Substitutions in a nanobody against lumazine synthase

The surface covered by this nanobody was a largely helical patch, part hydrophobic and part charged, with loops along its edge. It belonged to 6,7-dimethyl-8-ribityllumazine synthase from a Rickettsiales bacterium, an enzyme of riboflavin biosynthesis. All structures and outcomes here were predicted by a model and have not been verified by experiment.

Target sequence: MIKVKNLKILIIESNYYESITKKLFSGAKNVVKKMKSEYTKITVPGALEIPVVLERYKEKYDGFIILGCVIRGETTHFELVQKITAFEIYKIVHKNKLALGFGLLTVENISQAKERADTKKKNVGGNAAHVCFKMIKQLK

Starting nanobody: QVQLQESGGGLVQAGGSLRLSCAASGSSVSTYYNTWYRQAPGKQREWVATMTPSGTLYYASSVEGRFTLSRDNAKNTVYLQMNSLKPEDTAVYYCNLIRLGKHYWGQGTQVTVSS

The two are predicted to dock like this:
């Protein structure tokens, strides 16, 4: 069993829906601290900026957590973000064998976003962090 | 400030071809997600095709195999080659560049495909 303490984690967040991403980050931060690890947070204006940041820092961290929220009908590029951002992120992940937790919400309305981000409900941010650490162990 | 000017729209018979152009000024198109959308009368705006900054291409299933997106960096222009056009392709086509949370839109160019 591989130790996962004292790891360096990059959290990349798009904060267009700041109240939602604060909840996602809280969940993720709690897990990173529970795992006795460090994090750096980089905030980008939109989800489409996440892949280039991941590519730039892919060799400088042990694991990566993606956070953000896109709601249908409130952006003109929902389908673009939903499909293409994920494909571009996972292209980098697969090519470089990165440990990544994926917490980018793509939802139909704000109520779904709130439920999924809430640390006392779905806690998607926390779950993304858990996946990140599990993949660090699995890929070592 | 990024400005976009679409051209190349028009009337064409079914089975025909058109090439749309999106000339940009104010910044290099290669640093953006280069996207085309279209909107038919009474319908919501629909995604058509995207080229990422790295040059990876994505197409909506309704146009894949018929439309080709390309970019000429020297002319700072994005192209949408539309082949085997169908009446269902009739719409106003919009060029869109996306970077850093900002969207830049052209005015649109009308494409009409007659049966």
């Amino acid at each position: 069993m591989i130790k996962v303490k004292n790891l360096k984690i990059l959290i990349i967040e798009s904060n267009y829906y700041e109240s939602i991403t604060k909840k996602l980050f809280s969940g993720a931060k709690n897990v990173v601290k529970k795992m006795k690890s460090e994090y750096t947070k980089i905030t980008v204006p939109g989800a489409l900026e996440i892949p280039v940041v991941l590519e730039r820092y892919k060799e400088k961290y042990d694991g990566f957590i993606i956070l953000g929220c896109v709601i249908r009908g409130e952006t003109t590029h929902f389908e673009l973000v939903q499909k293409i951002t994920a494909f571009e992120i996972y292209k980098i992940v697969h090519k470089n064998k990165l440990a990544l937790g994926f917490g980018l919400l793509t939802v139909e309305n704000i109520s779904q976003a709130k439920e999924r981000a809430d640390t006392k409900k779905k806690n998607v941010g926390g779950n993304a962090a858990h996946v990140c650490f599990k993949m660090i162990k699995q890929l070592k | 400030q990024v400005q976009l000017q679409e051209s190349g729209g028009g009337l064409v018979q079914a089975g025909g071809s058109l090439r749309l152009s999106c000339a940009a000024s104010g910044s290099s198109v290669s640093t953006y997600y280069n996207t085309w959308y279209r909107q038919a009368p009474g319908k919501q705006r629909e995604w058509v095709a995207t080229m990422t900054p790295s040059g990876t291409l994505y197409y909506a299933s309704s146009v894949e195999g018929r439309f080709t997106l390309s970019r000429d960096n020297a002319k700072n222009t994005v192209y949408l080659q539309m082949n085997s056009l169908k009446p269902e392709d009739t719409a106003v086509y919009y060029c869109n560049l996306i970077r850093l949370g900002k969207h830049y839109w052209g005015q649109g160019t009308q494409v009409t495909v007659s049966s």

Numbering runs sequentially along each chain and follows no antibody scheme. At the start, the binder's CDR2 lay over the target's Leu80, Ile84, Phe87, Glu88 and Lys91, its CDR1 met Leu48, and its CDR3 reached Leu48, Glu49 and His77. The framework added contacts with His77 and Ile84. Each mutant was made from, and compared with, the best design so far, called the baseline. Substituted residues below are always the binder's, and the partners they touched are the target's.

The first mutant had glutamate in place of Thr50, threonine in place of Ser54 and tyrosine in place of Leu100. Thr50 had rested against Leu80 and Ile84, Ser54 had grazed Glu88, and the backbone of Leu100 had hydrogen-bonded to Glu49. This mutant was predicted to bind far worse, and the model could not place it reliably. Burying a charge against two hydrophobic side chains may have been costly.

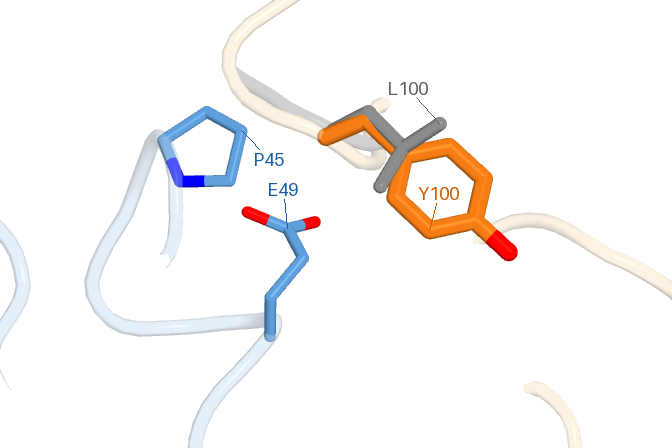
Tyrosine in place of Leu100, overlaid on the earlier pose near Pro45 and Glu49, with the old side chain gray, the new one orange and the target's residues blue. Only one of the repeated predictions is pictured each time, with dashes for its possible hydrogen bonds; the description keeps to bonds found in a majority of the models.

Phenylalanine went in place of both Ile98 and Gly101 in CDR3. Ile98 had leaned on Leu48, and Gly101 had made a backbone hydrogen bond to Glu49. The binder's modelled hold was weaker, and its position became uncertain. Two rigid rings may have been hard to fit into this short loop.

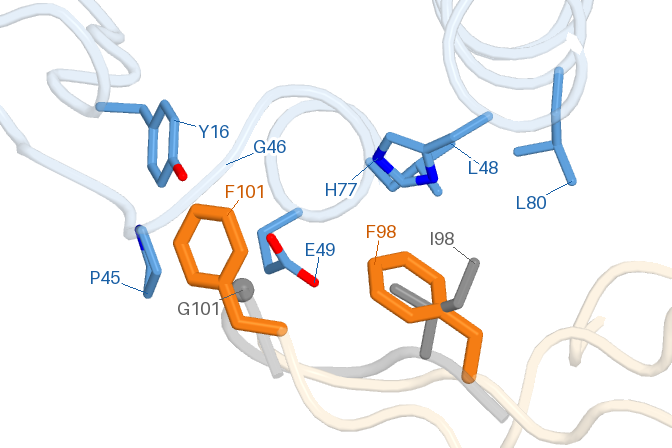
Phenylalanine in place of Gly101 and Ile98, with the target's Tyr16, Leu48, Glu49 and His77.

The next mutant took isoleucine in place of Thr50, asparagine in place of Leu100 and methionine in place of Gly101. The threonine had touched Leu80 and Ile84, and the other two had bonded to Glu49 through their backbones. If tested, it should come out ahead, and it became the baseline. Ile50 kept both partners, Asn100 kept the backbone bond and added Pro45, and Met101 lay against Tyr16, Pro45 and Gly46 without glycine's bond to Glu49. Isoleucine probably matched its nonpolar neighbours better, while flexible methionine covered new surface, but the credit could not be divided.

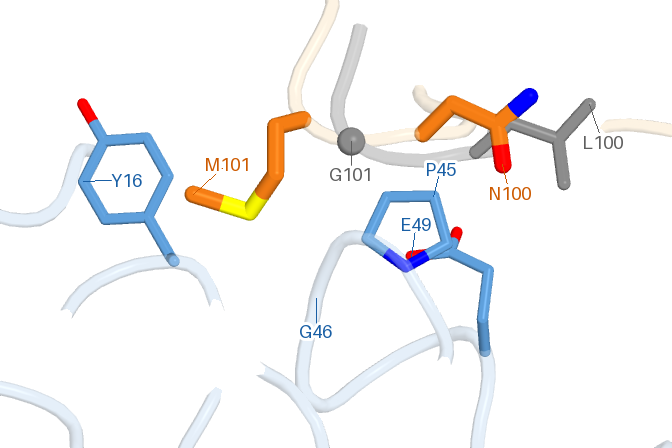
Methionine in place of Gly101 and asparagine in place of Leu100, with the target's Tyr16, Pro45, Gly46 and Glu49.

Asparagine in place of Tyr33 came with valine in place of Ile50 and arginine in place of Tyr58. Tyr33 had covered Leu48 and hydrogen-bonded to its backbone, and Ile50 had spanned Leu80 and Ile84. Tyr58 had lain over Ile84, Phe87 and Glu88, bonding to the last. Scoring suggested much poorer binding. Asn33 only brushed Leu48, Val50 lost Ile84 and Arg58 lost Glu88. The binder's Thr52 and Ser54 gained bonds to Glu88 and its Thr56 reached Phe87, but this apparently did not repay the lost packing.

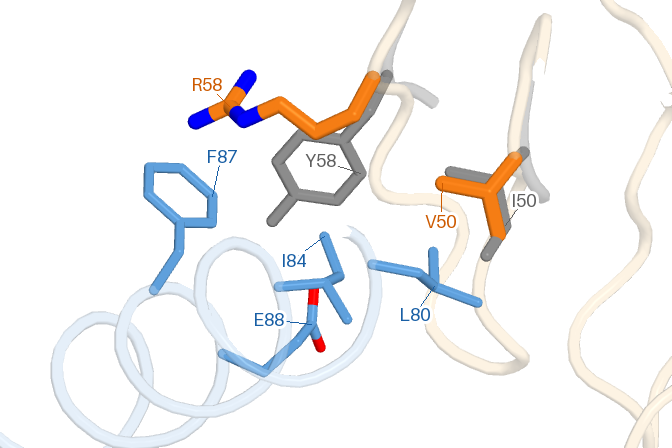
Arginine in place of Tyr58 and valine in place of Ile50, with the target's Leu80, Ile84, Phe87 and Glu88.

Another mutant carried arginine in place of Tyr33, isoleucine in place of Thr52 and tyrosine in place of Asn100. The old residues had met Leu48, Glu88, and Pro45 and Glu49, respectively. The combination greatly weakened predicted binding and left no dependable pose. Arginine's charge was plausibly a poor substitute for a ring beside Leu48.

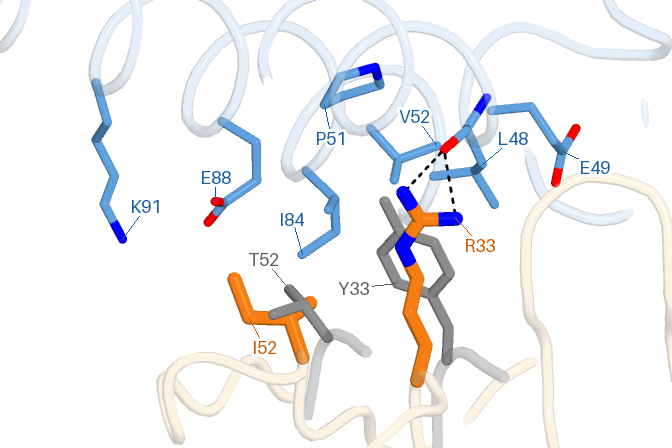
Arginine in place of Tyr33 and isoleucine in place of Thr52, with the target's Leu48, Pro51, Ile84 and Glu88.

Threonine in place of Ile98 was paired with histidine in place of Arg99. In this baseline, Ile98 had only skimmed Leu48 and Leu80, and Arg99 had skimmed Glu49. The mutant was expected to bind worse. Thr98 lightly touched Leu48 and His77, and His99 stayed marginally by Glu49. These contacts explained little, though losing a positive charge near the glutamate may have mattered.

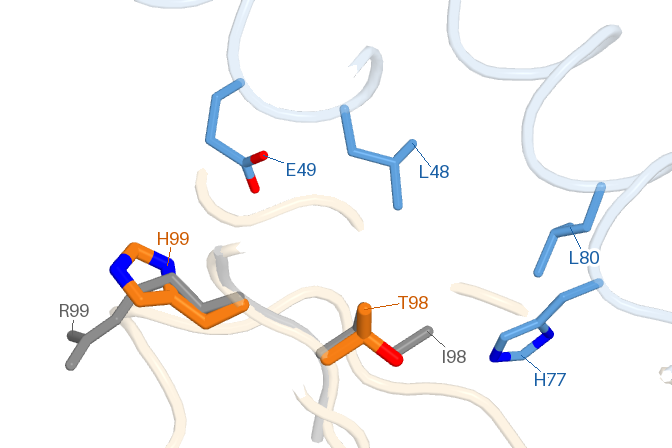
Threonine in place of Ile98 and histidine in place of Arg99, with the target's Leu48, Glu49, His77 and Leu80.

Histidine in place of Arg99 was also tried with tyrosine in place of both Ser54 and Met101. Arg99 and Ser54 had been at the fringes of Glu49 and Glu88, while Met101 had covered Tyr16, Pro45 and Gly46. The computed hold was far weaker, with no settled placement. Either tyrosine could have crowded its site.

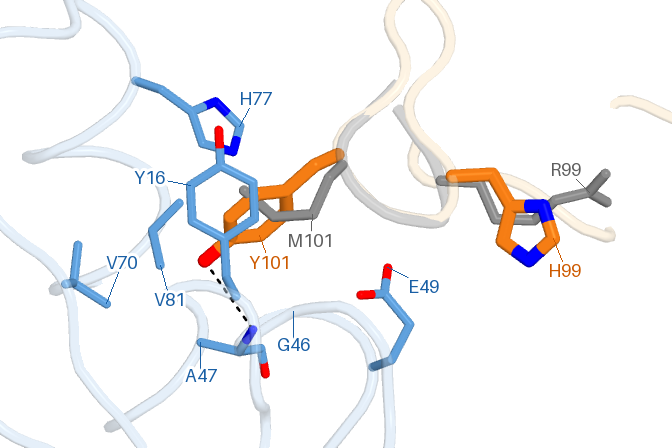
Tyrosine in place of Met101 and histidine in place of Arg99, with the target's Tyr16, Gly46 and Glu49.

Arginine in place of Tyr33 returned alongside aspartate in place of Thr56 and leucine in place of Tyr58. Tyr33 had held Leu48, Thr56 had hydrogen-bonded to Lys91, and Tyr58 had covered Ile84, Phe87 and Glu88. In a test, this mutant should fall far behind the baseline. Its pose was unresolved, so any pairing of Asp56 with Lys91 could not be judged. Removing the Tyr33 ring was again a possible cause.

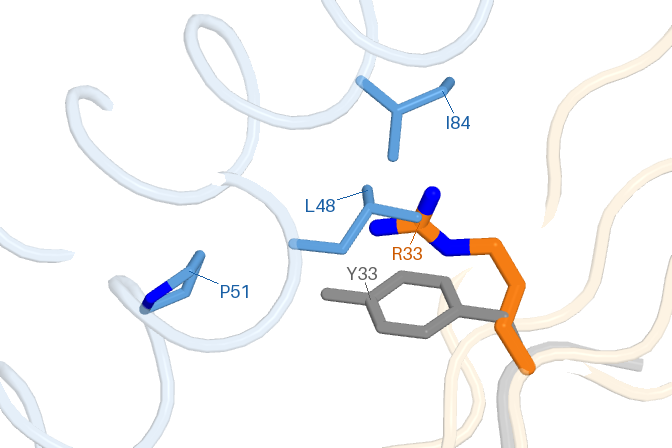
Arginine in place of Tyr33, overlaid on the earlier pose near the target's Leu48, Pro51 and Ile84.

Threonine then went in place of both Ile50 and Tyr58, with glutamate in place of Asn100. The first two had shared the patch formed by Leu80, Ile84 and Phe87, and Asn100 had met Pro45 and Glu49. Modelling suggested much poorer binding and gave no trustworthy arrangement. The threonines probably covered too little hydrophobic surface, and Glu100 may have been repelled by the target's Glu49.

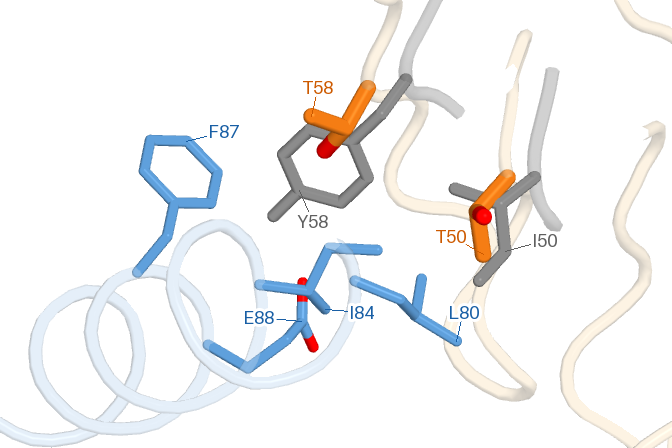
Threonine in place of Tyr58 and Ile50, with the target's Leu80, Ile84, Phe87 and Glu88.

Two CDR2 substitutions put glycine in place of Thr52 and proline in place of Leu57. Thr52 had rested on Glu88, and Leu57 had no lasting partner. The pair improved predicted binding and was carried forward. Neither new residue kept steady contact with the target, but the binder's Tyr33 now reached Ile84 and its Ser54 hydrogen-bonded to Glu88. Glycine frees a backbone and proline restrains it, so together they may have reseated the loop.

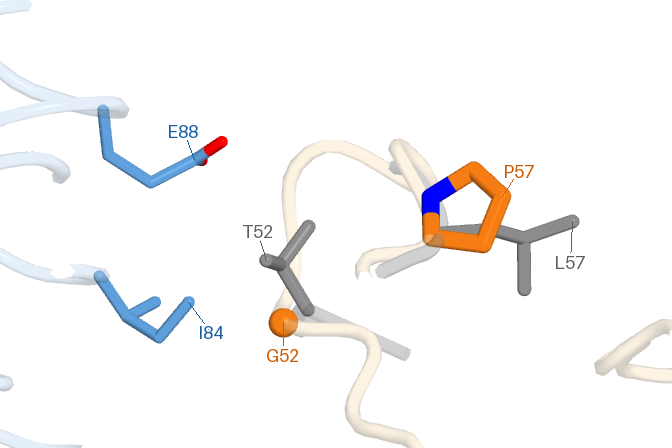
Glycine in place of Thr52 and proline in place of Leu57, with the target's Ile84 and Glu88.

Tryptophan in place of Tyr33 was combined with asparagine in place of Arg99. Tyr33 had by now bridged Leu48 and Ile84 while bonding to the Leu48 backbone, and Arg99 had stayed just within reach of Glu49. The mutant was predicted to bind far worse and could not be positioned with confidence. Tryptophan lacks tyrosine's hydroxyl and may have been too wide for the space.

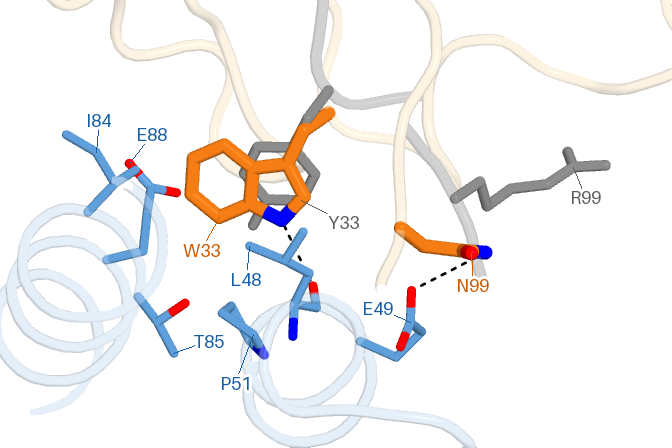
Tryptophan in place of Tyr33 and asparagine in place of Arg99, with the target's Leu48, Glu49 and Ile84.

Leucine went in place of both Ile50 and Met101, and methionine in place of Arg99. Ile50 had touched Leu80 and Ile84, Met101 had touched Tyr16, Pro45 and Gly46, and Arg99 had grazed Glu49. The modelled hold was much weaker, and the pose was uncertain. Both leucines preserved hydrophobic character, so their different branching or the loss of arginine's charge may have been responsible.

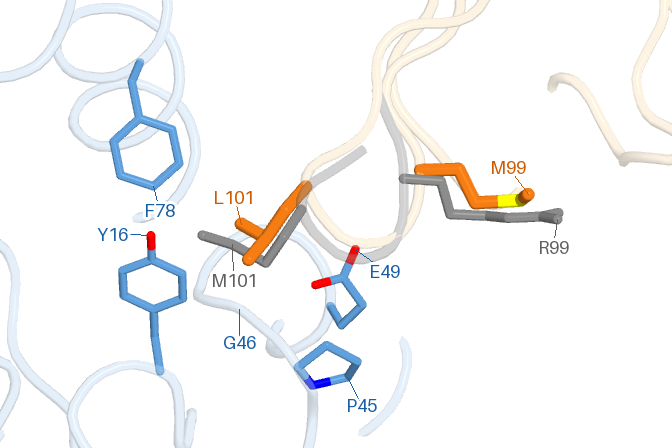
Leucine in place of Met101 and methionine in place of Arg99, with the target's Tyr16, Pro45, Gly46 and Glu49.

The following mutant had phenylalanine in place of Tyr33, tyrosine in place of Ile50 and leucine in place of Arg99. Tyr33 and Ile50 had covered Leu48, Leu80 and Ile84 between them, with Arg99 at the edge of Glu49. If tested, it should trail the baseline by a wide margin. No reliable complex emerged. Phenylalanine could not make the hydroxyl bond to Leu48, and a ring at position 50 may have crowded the interface.

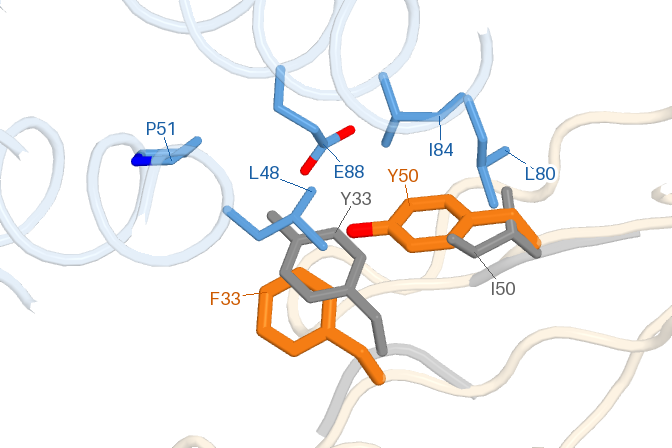
Phenylalanine in place of Tyr33 and tyrosine in place of Ile50, overlaid on the earlier pose near the target's Leu48, Leu80 and Ile84.

Isoleucine in place of Tyr33 was joined by asparagine in place of Ile98 and lysine in place of Asn100. Tyr33 and Ile98 had both pressed against Leu48, and Asn100 had touched Pro45 and bonded to Glu49. Scoring suggested far poorer binding, without a clear pose. Isoleucine at position 33 presumably offered neither the reach nor the hydrogen bond of tyrosine.

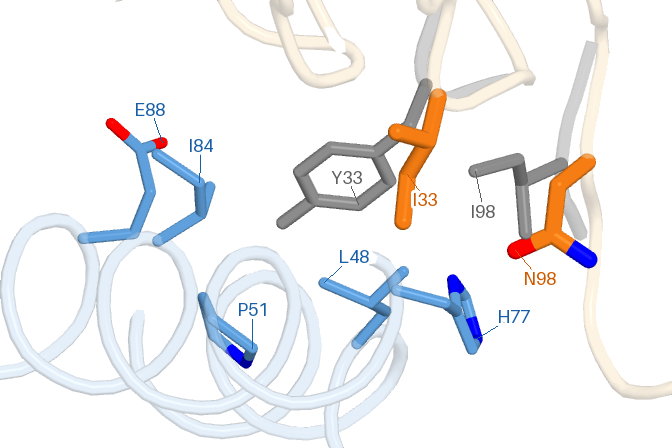
Isoleucine in place of Tyr33 and asparagine in place of Ile98, overlaid on the earlier pose near the target's Leu48, His77 and Ile84.

Threonine in place of Ile50 came with glycine in place of Asn100 and asparagine in place of Met101. Ile50 had sat on Leu80 and Ile84, and the CDR3 pair had engaged Tyr16, Pro45, Gly46 and Glu49. These substitutions sharply weakened predicted binding. Thr50 lost steady contact, and Gly100 kept only the backbone bond to Glu49. Asn101 touched Tyr16 and bonded to the Pro45 backbone, and the binder's Ile98 reached His77. The new polar bond seemingly could not offset the lost nonpolar contact.

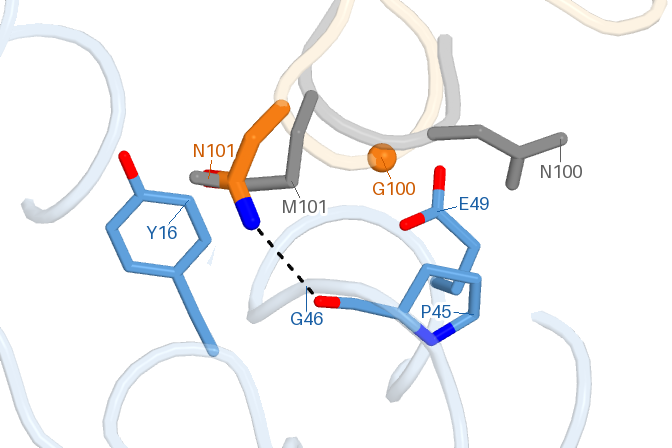
Asparagine in place of Met101 and glycine in place of Asn100, with the target's Tyr16, Pro45, Gly46 and Glu49.

Another mutant took asparagine in place of Ser54, phenylalanine in place of Tyr58 and proline in place of Ile98. Ser54 and Tyr58 had each hydrogen-bonded to Glu88, the tyrosine also covering Ile84 and Phe87, and Ile98 had touched Leu48. It was expected to bind much worse, and its placement was doubtful. Both bonds to Glu88 were put at risk at once, and proline may have distorted CDR3.

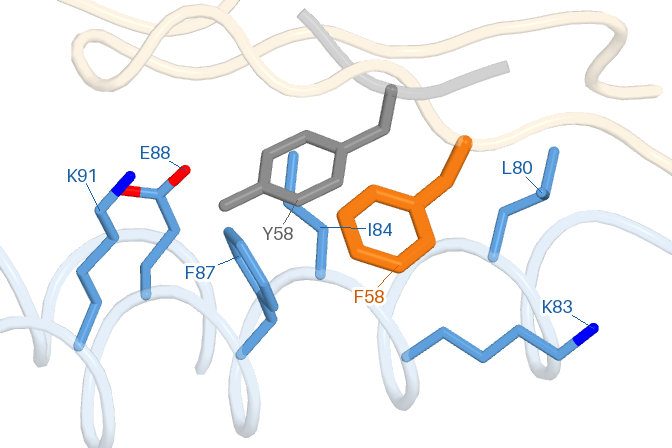
Phenylalanine in place of Tyr58, with the target's Lys83, Ile84, Phe87 and Glu88.

Methionine in place of Tyr33 was tried with arginine in place of Ser54 and leucine in place of Tyr58. Tyr33 had held Leu48 and Ile84, Ser54 had bonded to Glu88, and Tyr58 had engaged Ile84, Phe87 and Glu88. The computed hold was far weaker, with no credible pose. Methionine could not reproduce the Tyr33 hydrogen bond, and arginine may have been too long for serine's site.

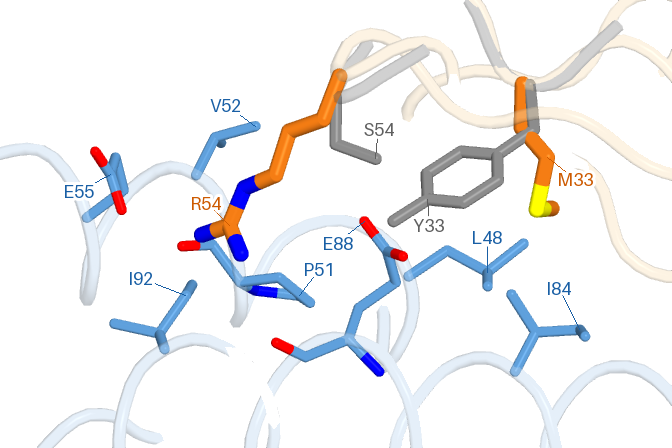
Methionine in place of Tyr33 and arginine in place of Ser54, overlaid on the earlier pose near the target's Leu48, Ile84 and Glu88.

Leucine in place of Tyr58 also appeared with glutamine in place of Pro53 and asparagine in place of Ile98. Tyr58 had engaged Ile84, Phe87 and Glu88, Pro53 had touched Val52, and Ile98 had touched Leu48. In a test, this mutant should come out ahead, and it became the baseline. Leu58 gave up Glu88 but lay against Lys83, Ile84 and Phe87, Gln53 kept Val52, and Asn98 only brushed Leu48. The binder's Ser54 added a backbone bond to Glu88 and contact with Lys91, and its Thr56 reached Phe87, while Asn100 lost Pro45 and Met101 lost Gly46. CDR2 probably settled closer to the helix. Leu58 and Asn98 had both featured in losing mutants, but always ones that also replaced Tyr33.

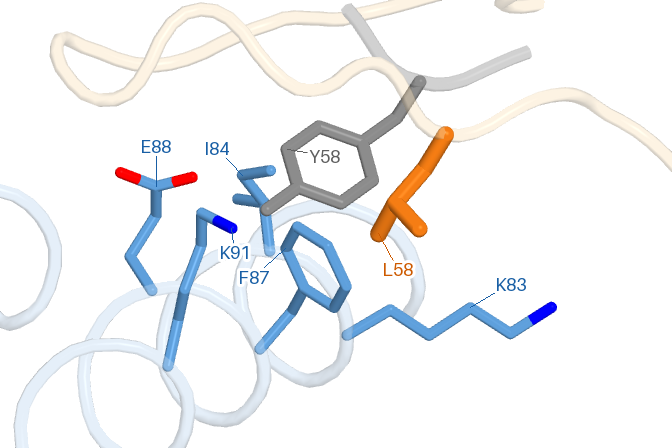
Leucine in place of Tyr58, with the target's Lys83, Ile84, Phe87, Glu88 and Lys91.

That mutant was the best design overall, with a confidently modelled interface and predicted binding far better than the start. It carried Ile50, Gly52, Gln53, Pro57, Leu58, Asn98, Asn100 and Met101 as its substitutions.

Final nanobody: QVQLQESGGGLVQAGGSLRLSCAASGSSVSTYYNTWYRQAPGKQREWVAIMGQSGTPLYASSVEGRFTLSRDNAKNTVYLQMNSLKPEDTAVYYCNLNRNMKHYWGQGTQVTVSS

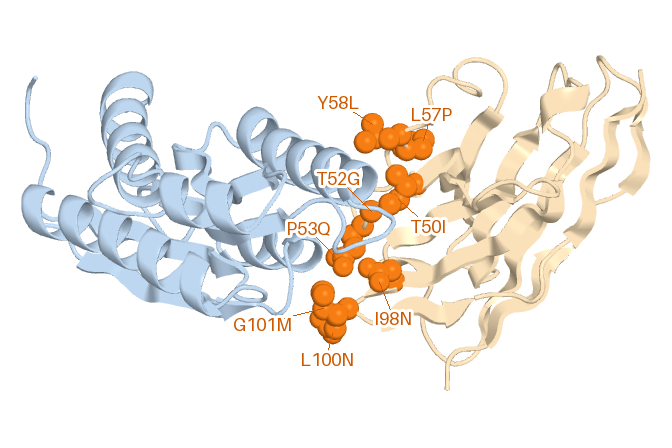
The final complex, with the target pale blue, the binder pale orange and the side chains that differ from the start as orange spheres.

The predictions favored hydrophobic cover of the target's Leu48, Leu80, Ile84 and Phe87, with hydrogen bonds around it. On the binder, that meant tyrosine at 33 to bridge Leu48 and Ile84 and bond to the Leu48 backbone. It also meant isoleucine at 50, backed by framework Trp47 on Leu80, and leucine or tyrosine at 58. Small hydroxyl residues at 54 and 56 suited the target's Glu88 and Lys91, in a loop carrying Gly52 and Pro57. In CDR3, the predictions favored asparagine at 100, its backbone bonded to Glu49, and flexible methionine at 101 against Tyr16 and Pro45.

They disfavored replacing the binder's Tyr33, Ser54 or Arg99, although the arginine made little direct contact. Charged, aromatic or smaller residues in place of Ile50 also fared poorly, as did even leucine, and so did rings at 100 or 101. No substitution was tried alone, so each preference remained an inference from combinations.